User: The target is a helix-turn-helix domain-containing protein from Terrisporobacter, and the binder is a nanobody. Residues are numbered sequentially along each chain.

Target sequence, possibly one domain of the protein: MKNNLKALRSKFDFTQQDIADYIGISKTTYQYKEAGEKQFKVNEAKKISELFNMTIDDIFFGEQVIFK

Starting nanobody, the first parent: QVKLEESGGGLVQAGGSLRLSCAASERSSSILRMAWFRQAPGAEREFVAVILWPGGSTYYADSVKGRFTISRDNAKVTVYLQMNNLKREDTAVYFCAVQTRAGSYSDPEDYPYWGQGTQVTVSS

Co-folded model of the target and the binder:
């Protein structure tokens, strides 16, 4: 699953560890999920949606963006 | 929703130190970042320092790097600003601010919650 998390994380100055801590998973697990190698659980996706104030569609299924 | 109370301001000689505190209400549960801004007379509020609550990452304005340190006490939901080697240009009202959703860490418009401010005056 391709997603916009890398771009969003960079835009708002979060590290992978920061997002992992926010949603309650290990950094390693987050890295796999951000890369699309594993899927986020529903509760994790909801927390990410709340963090960025964006819909799940826009974060996880929307057009890929490049920041900077 | 988040109430903030700053303390620790005062009058200090140039080269001296002060420690500011900002306590958030215990009913606040959604803190993402806590930051310090300052406003000198006739100026706009400017970013000083920020701490990201979940992981503790910190960022500083260039003008205070090496002199100011932001820290936190998770149990008290309190942020501190240790200000060393104070200069006359550090004279300002210092404000604590809270961000609960992702935004720019240094843009005051991205902080919905603000304390009332505490005066810091650095004399020569």
């Amino acid at each position: 699953m391709k997603n916009n998390l890398k771009a969003l994380r960079s835009k708002f100055d979060f590290t992978q560890q920061d997002i992992a801590d926010y949603i309650g998973i290990s950094k390693t697990t987050y890295q796999y999920k951000e890369a699309g190698e594993k899927q986020f659980k529903v509760n994790e996706a909801k927390k990410i949606s709340e963090l960025f104030n964006m819909t799940i569609d826009d974060i996880f299924f929307g057009e890929q963006v490049i920041f900077k | 929703q988040v109430k903030l109370e700053e303390s620790g301001g005062g009058l200090v000689q140039a080269g001296g130190s002060l420690r500011l505190s900002c306590a958030a209400s215990e009913r606040s549960s959604s803190i993402l970042r806590m930051a310090w801004f300052r406003q000198a007379p006739g100026a706009e509020r400017e970013f000083v320092a920020v701490i990201l609550w979940p992981g503790g990452s910190t960022y500083y304005a260039d003008s205070v790097k090496g002199r100011f340190t932001i820290s936190r006490d998770n149990a008290k939901v309190t942020v501190y600003l240790q200000m060393n080697n104070l200069k006359r240009e550090d004279t300002a009202v210092y404000f604590c601010a809270v961000q609960t959703r992702a935004g720019s860490y240094s843009d005051p418009e991205d902080y919905p919650y603000w304390g009332q401010g505490t005066q810091v005056t650095v004399s020569s």

The structures are computed models, and whether a replacement strengthens, weakens or maintains binding is likewise a computational verdict, not a measurement. Trial 1 is R33M, in CDR1. How does it fare?

Advisor: It underperforms the parent in silico, so Arg33 stays. Neither version gives a trustworthy model of the complex, so no contacts can be compared. Methionine is similar in length to arginine but has no charge and far less capacity for hydrogen bonding, which may be the cost.

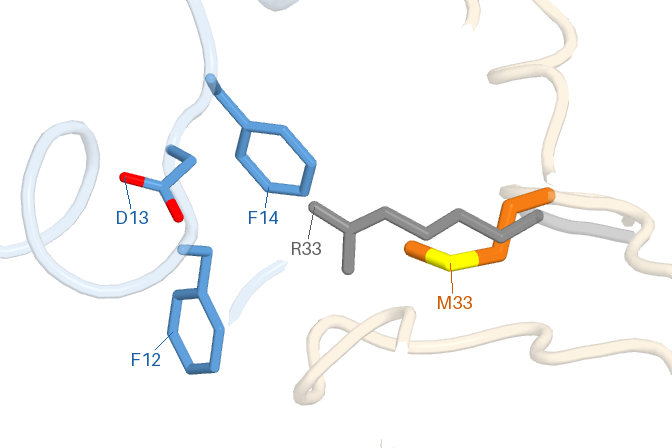
Close-up of R33M, with the old side chain in gray, the new one in orange and the target's Phe12, Asp13 and Phe14 in blue. Each close-up shows one of several predicted models, with close polar atoms joined by dashes; the text counts only contacts that most of the models share.

User: Trial 2 is R33D/S57G/R101K/A102S, spread over all three CDRs. What happens?

Advisor: The group underperforms in silico, and the parent is unchanged. Again the placement on the target is too uncertain to read contacts from. R33D swaps a positive charge for a negative one, a plausible source of trouble, but the four replacements came together and none can be blamed alone.

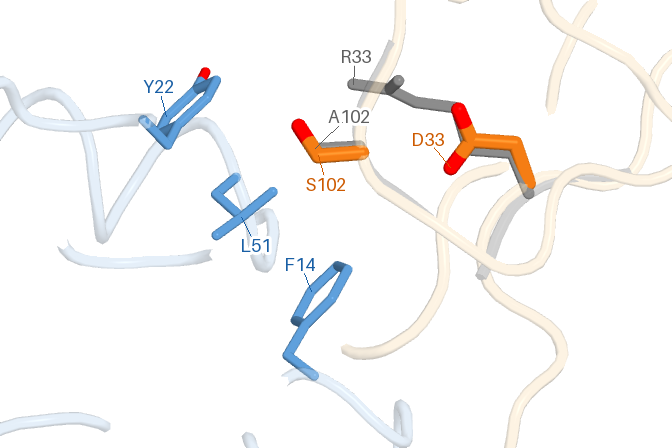
Close-up of A102S and R33D, with the old binder laid onto the new pose, near the target's Phe14, Tyr22 and Leu51.

User: Trial 3 is Y105G, late in CDR3, which removes a whole aromatic side chain. Does the parent need it?

Advisor: Apparently not: Y105G performs about the same as the parent in silico, and Tyr105 is kept. The models are unreliable on both sides, so the contacts can't say why. The likely inference is that the tyrosine ring contributes little in this parent.

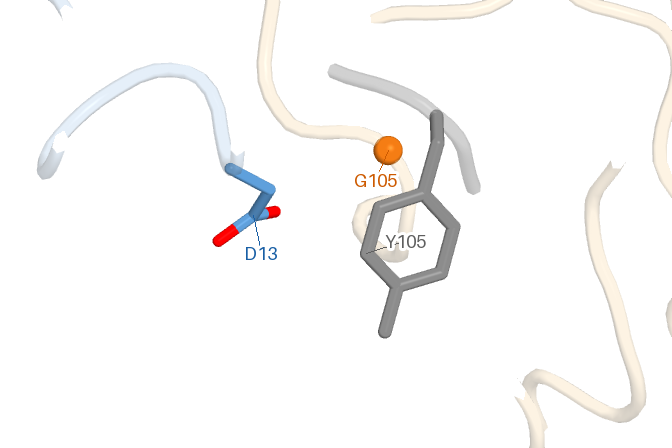
Close-up of Y105G beside the target's Asp13.

User: Trial 4 goes the other way in size, with P54Y in CDR2. Does an added ring change anything?

Advisor: No, it matches the parent in silico, and Pro54 remains. Without a dependable model there is no contact to credit or fault. A large aromatic side chain here seems neither to help nor to hurt.

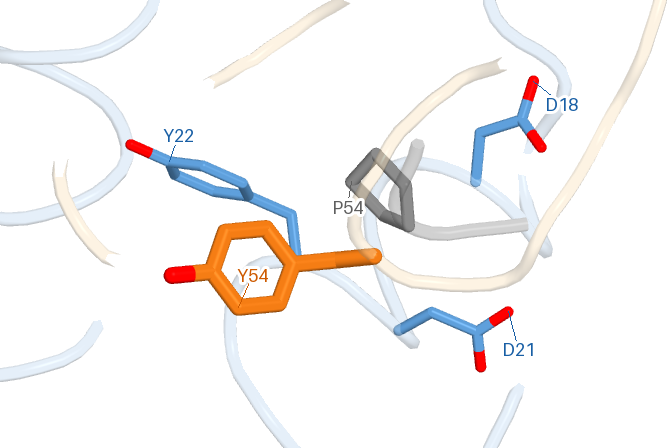
Close-up of P54Y near the target's Asp18, Asp21 and Tyr22.

User: Trial 5 is R33Y/S57N/R101N/G103Y, against the same parent. What is the outcome?

Advisor: In silico, the combination underperforms, so none of it is carried forward. No reliable contacts are available. Arg33 is lost here too, as in trials 1 and 2, and the missing positive charge may matter, though three other replacements share the result.

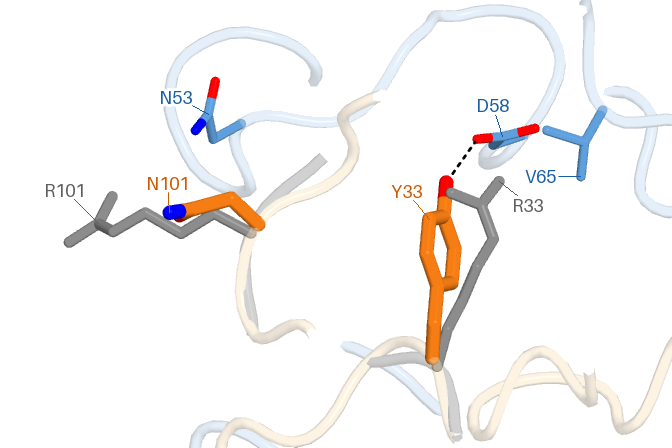
Close-up of R101N and R33Y, with the old binder laid onto the new pose, near the target's Asn53, Asp58 and Val65.

User: Trial 6 leaves Arg33 alone and tries L52W/Y59H in CDR2 with R101G/S104T in CDR3. Better, worse or level?

Advisor: Level: the group performs about as well as the parent in silico and is not adopted. This time the model does show contacts. Trp52 lies against the target's Phe14, Asp18 and Tyr22, and its side chain hydrogen-bonds to the backbone of Asp18. Thr104 rests on the target's Asp13, while His59 and Gly101 hold no lasting contact. Tryptophan's broad ring plausibly suits an aromatic neighborhood, yet these contacts bring no predicted gain overall.

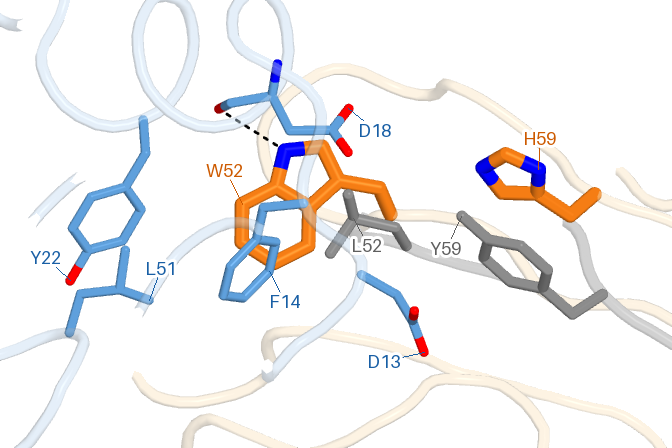
Close-up of L52W and Y59H among the target's Asp13, Phe14, Asp18, Tyr22 and Leu51.

User: Trial 7 is R33V/L52V/G55H/A102L, from the unchanged parent. How does that do?

Advisor: It underperforms in silico, and the parent stands. The complex can't be placed dependably, so the contacts explain nothing directly. R33V once more removes a charged, hydrogen-bonding side chain, which may contribute, but the trial doesn't separate it from the other three.

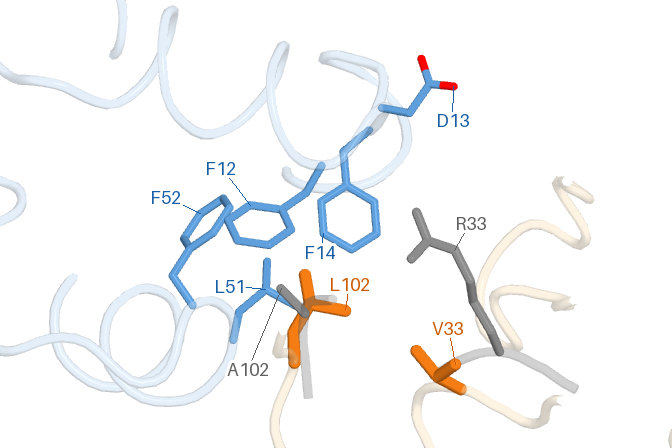
Close-up of A102L and R33V near the target's Phe12, Asp13, Phe14, Leu51 and Phe52.

User: Trial 8 keeps Arg33 and makes P54K/R101H/A102L/G103F. Does that change the picture?

Advisor: The parent still comes out ahead, as this group underperforms in silico. The model is again too uncertain for contacts. A102L recurs from trial 7, and leucine is much bulkier than alanine, so crowding at 102 is one possibility. It remains unproven while three other replacements are present.

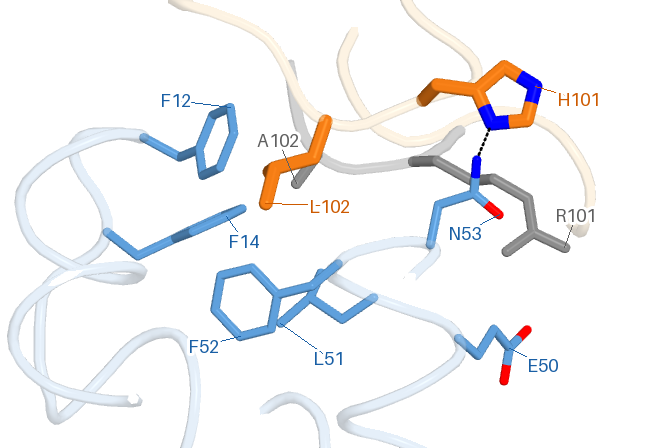
Close-up of A102L and R101H near the target's Phe12, Phe14, Glu50, Leu51, Phe52 and Asn53.

User: Trial 9 is a pair, L32S in CDR1 and G103K in CDR3. What do the predictions say?

Advisor: The pair underperforms the parent in silico, and both original residues stay. No contacts can be trusted. L32S trades a greasy side chain for a small polar one, perhaps giving up hydrophobic contact, but G103K could equally be responsible.

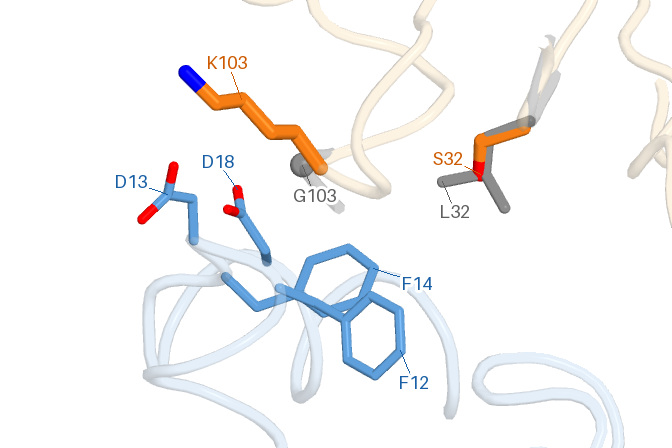
Close-up of L32S and G103K, with the old binder laid onto the new pose, near the target's Phe12, Asp13, Phe14 and Asp18.

User: Trial 10 is a single replacement, R101Y in CDR3. Charge goes and an aromatic ring arrives. Is that a good trade?

Advisor: Yes, it outperforms the parent in silico, and R101Y is carried forward. Tyr101 sits against the target's Asn53 in a model that can now be read. The parent had no dependable contacts for comparison, but a plausible reason is that the broad tyrosine ring offers a useful contact surface there.

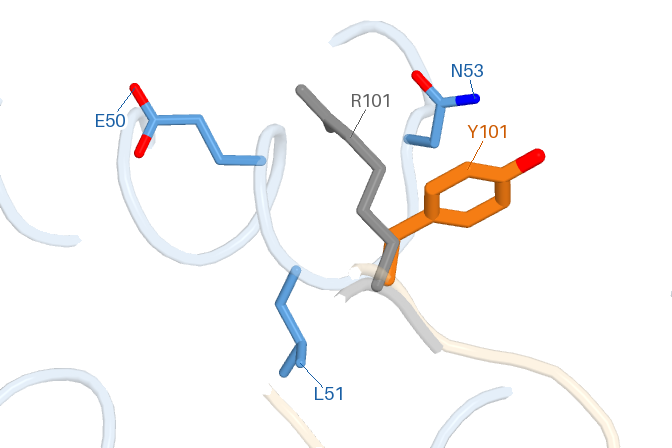
Close-up of R101Y beside the target's Glu50, Leu51 and Asn53.

User: Trial 11 builds on that new parent with A102I, right next door. What does the extra bulk do?

Advisor: It underperforms by a wide margin in silico, so Ala102 stays. In the parent, Ala102 nestles against the target's Phe12, Phe14 and Phe52, and its backbone hydrogen-bonds with the backbone of the target's Leu51. With isoleucine, no dependable placement remains. The probable reason is size: a spot that close may have no room for a larger side chain.

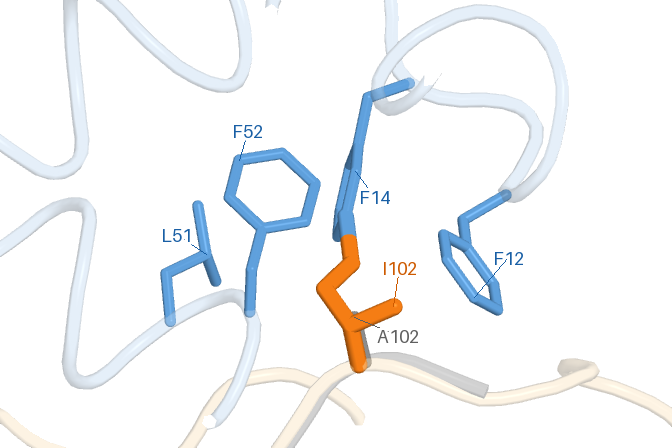
Close-up of A102I among the target's Phe12, Phe14, Leu51 and Phe52.

User: Trial 12 is R33K/Y101W/A102M/Y105L on the same parent. Lysine keeps the charge at 33, and tryptophan keeps a ring at 101. Is that enough?

Advisor: It isn't; the group underperforms heavily in silico. In the parent, Arg33's side chain hydrogen-bonds to the backbone of the target's Phe12 and lies against Phe14, Tyr101 touches Asn53, and Tyr105 touches Asp13. None of these contacts, nor those of Ala102, can be relied on afterwards. A102M again enlarges the tight position and may be part of the cause, but the four effects can't be separated.

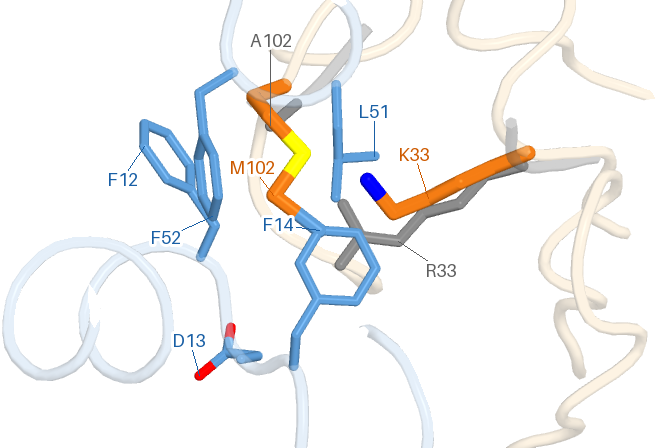
Close-up of A102M and R33K near the target's Phe12, Asp13, Phe14, Leu51 and Phe52.

User: Trial 13 isolates position 101 with Y101N. Does a small polar side chain serve there?

Advisor: Not according to the predictions: Y101N underperforms in silico, and Tyr101 remains. The parent's contact with the target's Asn53 can no longer be modelled with confidence. Asparagine is smaller and lacks the ring, so lost contact surface is a reasonable inference.

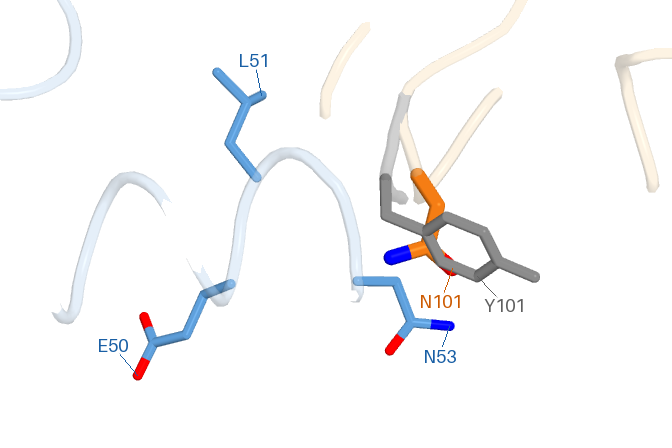
Close-up of Y101N beside the target's Glu50, Leu51 and Asn53.

User: Trial 14 is L52I/S57R in CDR2 with G103R/Y105R in CDR3, adding three arginines at once. What is the result?

Advisor: The group outperforms the parent in silico, and all four replacements are carried forward. Ser57 had hydrogen-bonded to the target's Asp18; Arg57 forms a salt bridge with it and also reaches Thr15. Ile52 keeps Leu52's contact with Phe14 but not the one with Asp18. Arg105 stays against Asp13, as Tyr105 did, and Arg103 only grazes Phe12, Phe52 and Asn53. Opposite charges meeting at Asp18 may help, though the credit belongs to the group.

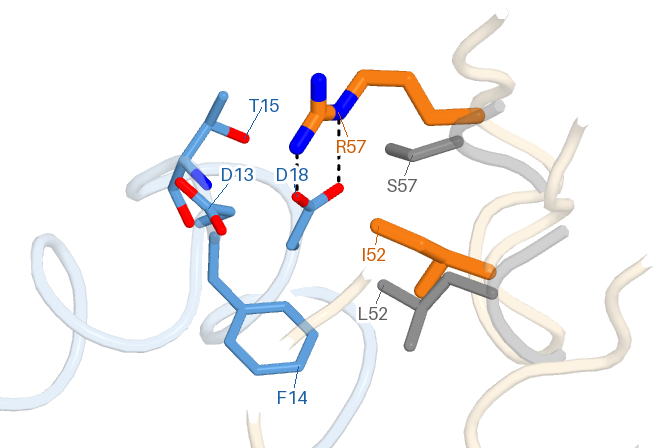
Close-up of L52I and S57R near the target's Asp13, Phe14, Thr15 and Asp18.

User: Trial 15 trims two side chains on this newest parent, L32V and P54A. What do the predictions make of it?

Advisor: The pair outperforms by a wide margin in silico, so both join the parent. Val32 keeps the contacts with the target's Phe14 and Leu51 but gives up Leu32's contact with Tyr22. Ala54 touches Asp21 and Tyr22, just as Pro54 did. Elsewhere, Arg57 now hydrogen-bonds to the backbone of Asp13 and lies along Asp18. These modest shifts don't fully explain so large a gain, nor which replacement drives it.

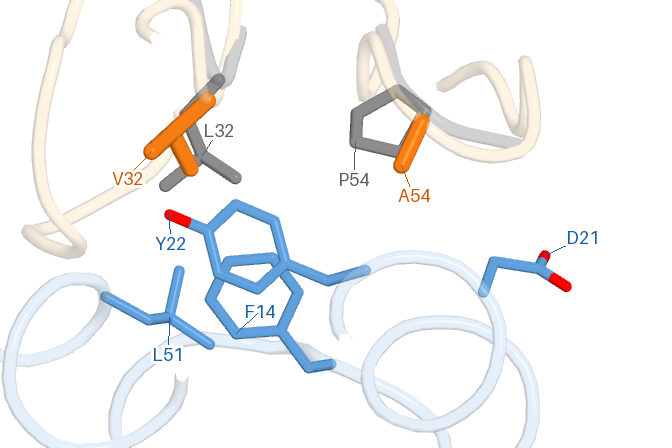
Close-up of L32V and P54A near the target's Phe14, Asp21, Tyr22 and Leu51.

User: Trial 16 is T100R/S104L, both in CDR3. Does the parent change again?

Advisor: It doesn't, because the pair performs about the same in silico. Position 100 makes no lasting contact with the target as either threonine or arginine. Ser104 only brushes the target's Phe12, while Leu104 settles against it. Greasy leucine plausibly suits Phe12, but the fuller contact yields no predicted advantage.

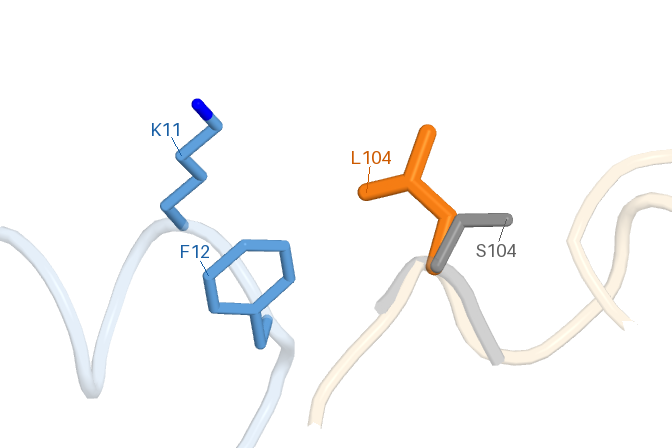
Close-up of S104L near the target's Lys11 and Phe12.

User: Trial 17 takes S104L alone. Was T100R masking a benefit?

Advisor: There is no sign of one: S104L by itself also matches the parent in silico. Leu104 again gains contact with the target's Phe12, so that contact seems to add little to predicted binding. Ser104 stays.

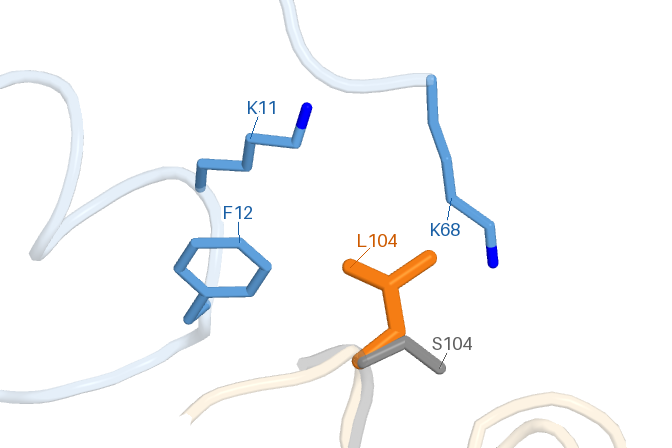
Close-up of S104L near the target's Lys11, Phe12 and Lys68.

User: Which design is best overall?

Advisor: The parent set in trial 15, which outperforms the starting nanobody by a wide margin in silico. It carries L32V, L52I, P54A, S57R, R101Y, G103R and Y105R.

Best design: QVKLEESGGGLVQAGGSLRLSCAASERSSSIVRMAWFRQAPGAEREFVAVIIWAGGRTYYADSVKGRFTISRDNAKVTVYLQMNNLKREDTAVYFCAVQTYARSRSDPEDYPYWGQGTQVTVSS

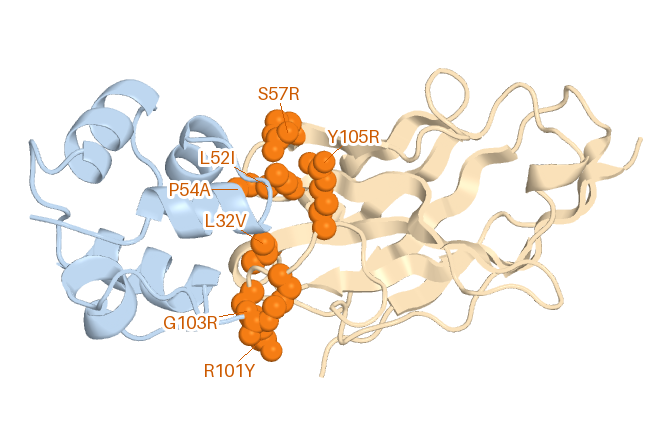
The whole final complex, with the target in pale blue, the binder in pale orange and the side chains that differ from the start as orange spheres.

User: What does this target want from a binder?

Advisor: The predictions favor a binder that fits closely around the target's Phe12, Phe14, Leu51 and Phe52 and places positive charge by its aspartates.

The clearest lessons come from single replacements. Position 102 wants a small side chain: alanine fits among those residues, isoleucine is heavily penalized, and leucine, methionine and serine appear only in underperforming groups. Position 101 favors tyrosine, against Asn53, over arginine or asparagine. Position 33 favors arginine, which reaches the backbone of Phe12 and lies against Phe14. Methionine alone underperforms there, and every group that replaces Arg33 does too, even the one with lysine.

Other lessons are shared among replacements. Arginine at 57 and 105 forms salt bridges with Asp18 and Asp13 respectively, a sensible match of charges. Small or medium aliphatic side chains work at 32, 52 and 54: valine and isoleucine against Phe14, alanine against Asp21 and Tyr22. The role of Arg103 is unclear, since its contacts are slight.

So the predictions advise against bulk at 102, against giving up Arg33, and against asparagine at 101. They also caution that an added contact, such as Leu104 on Phe12, need not improve predicted binding.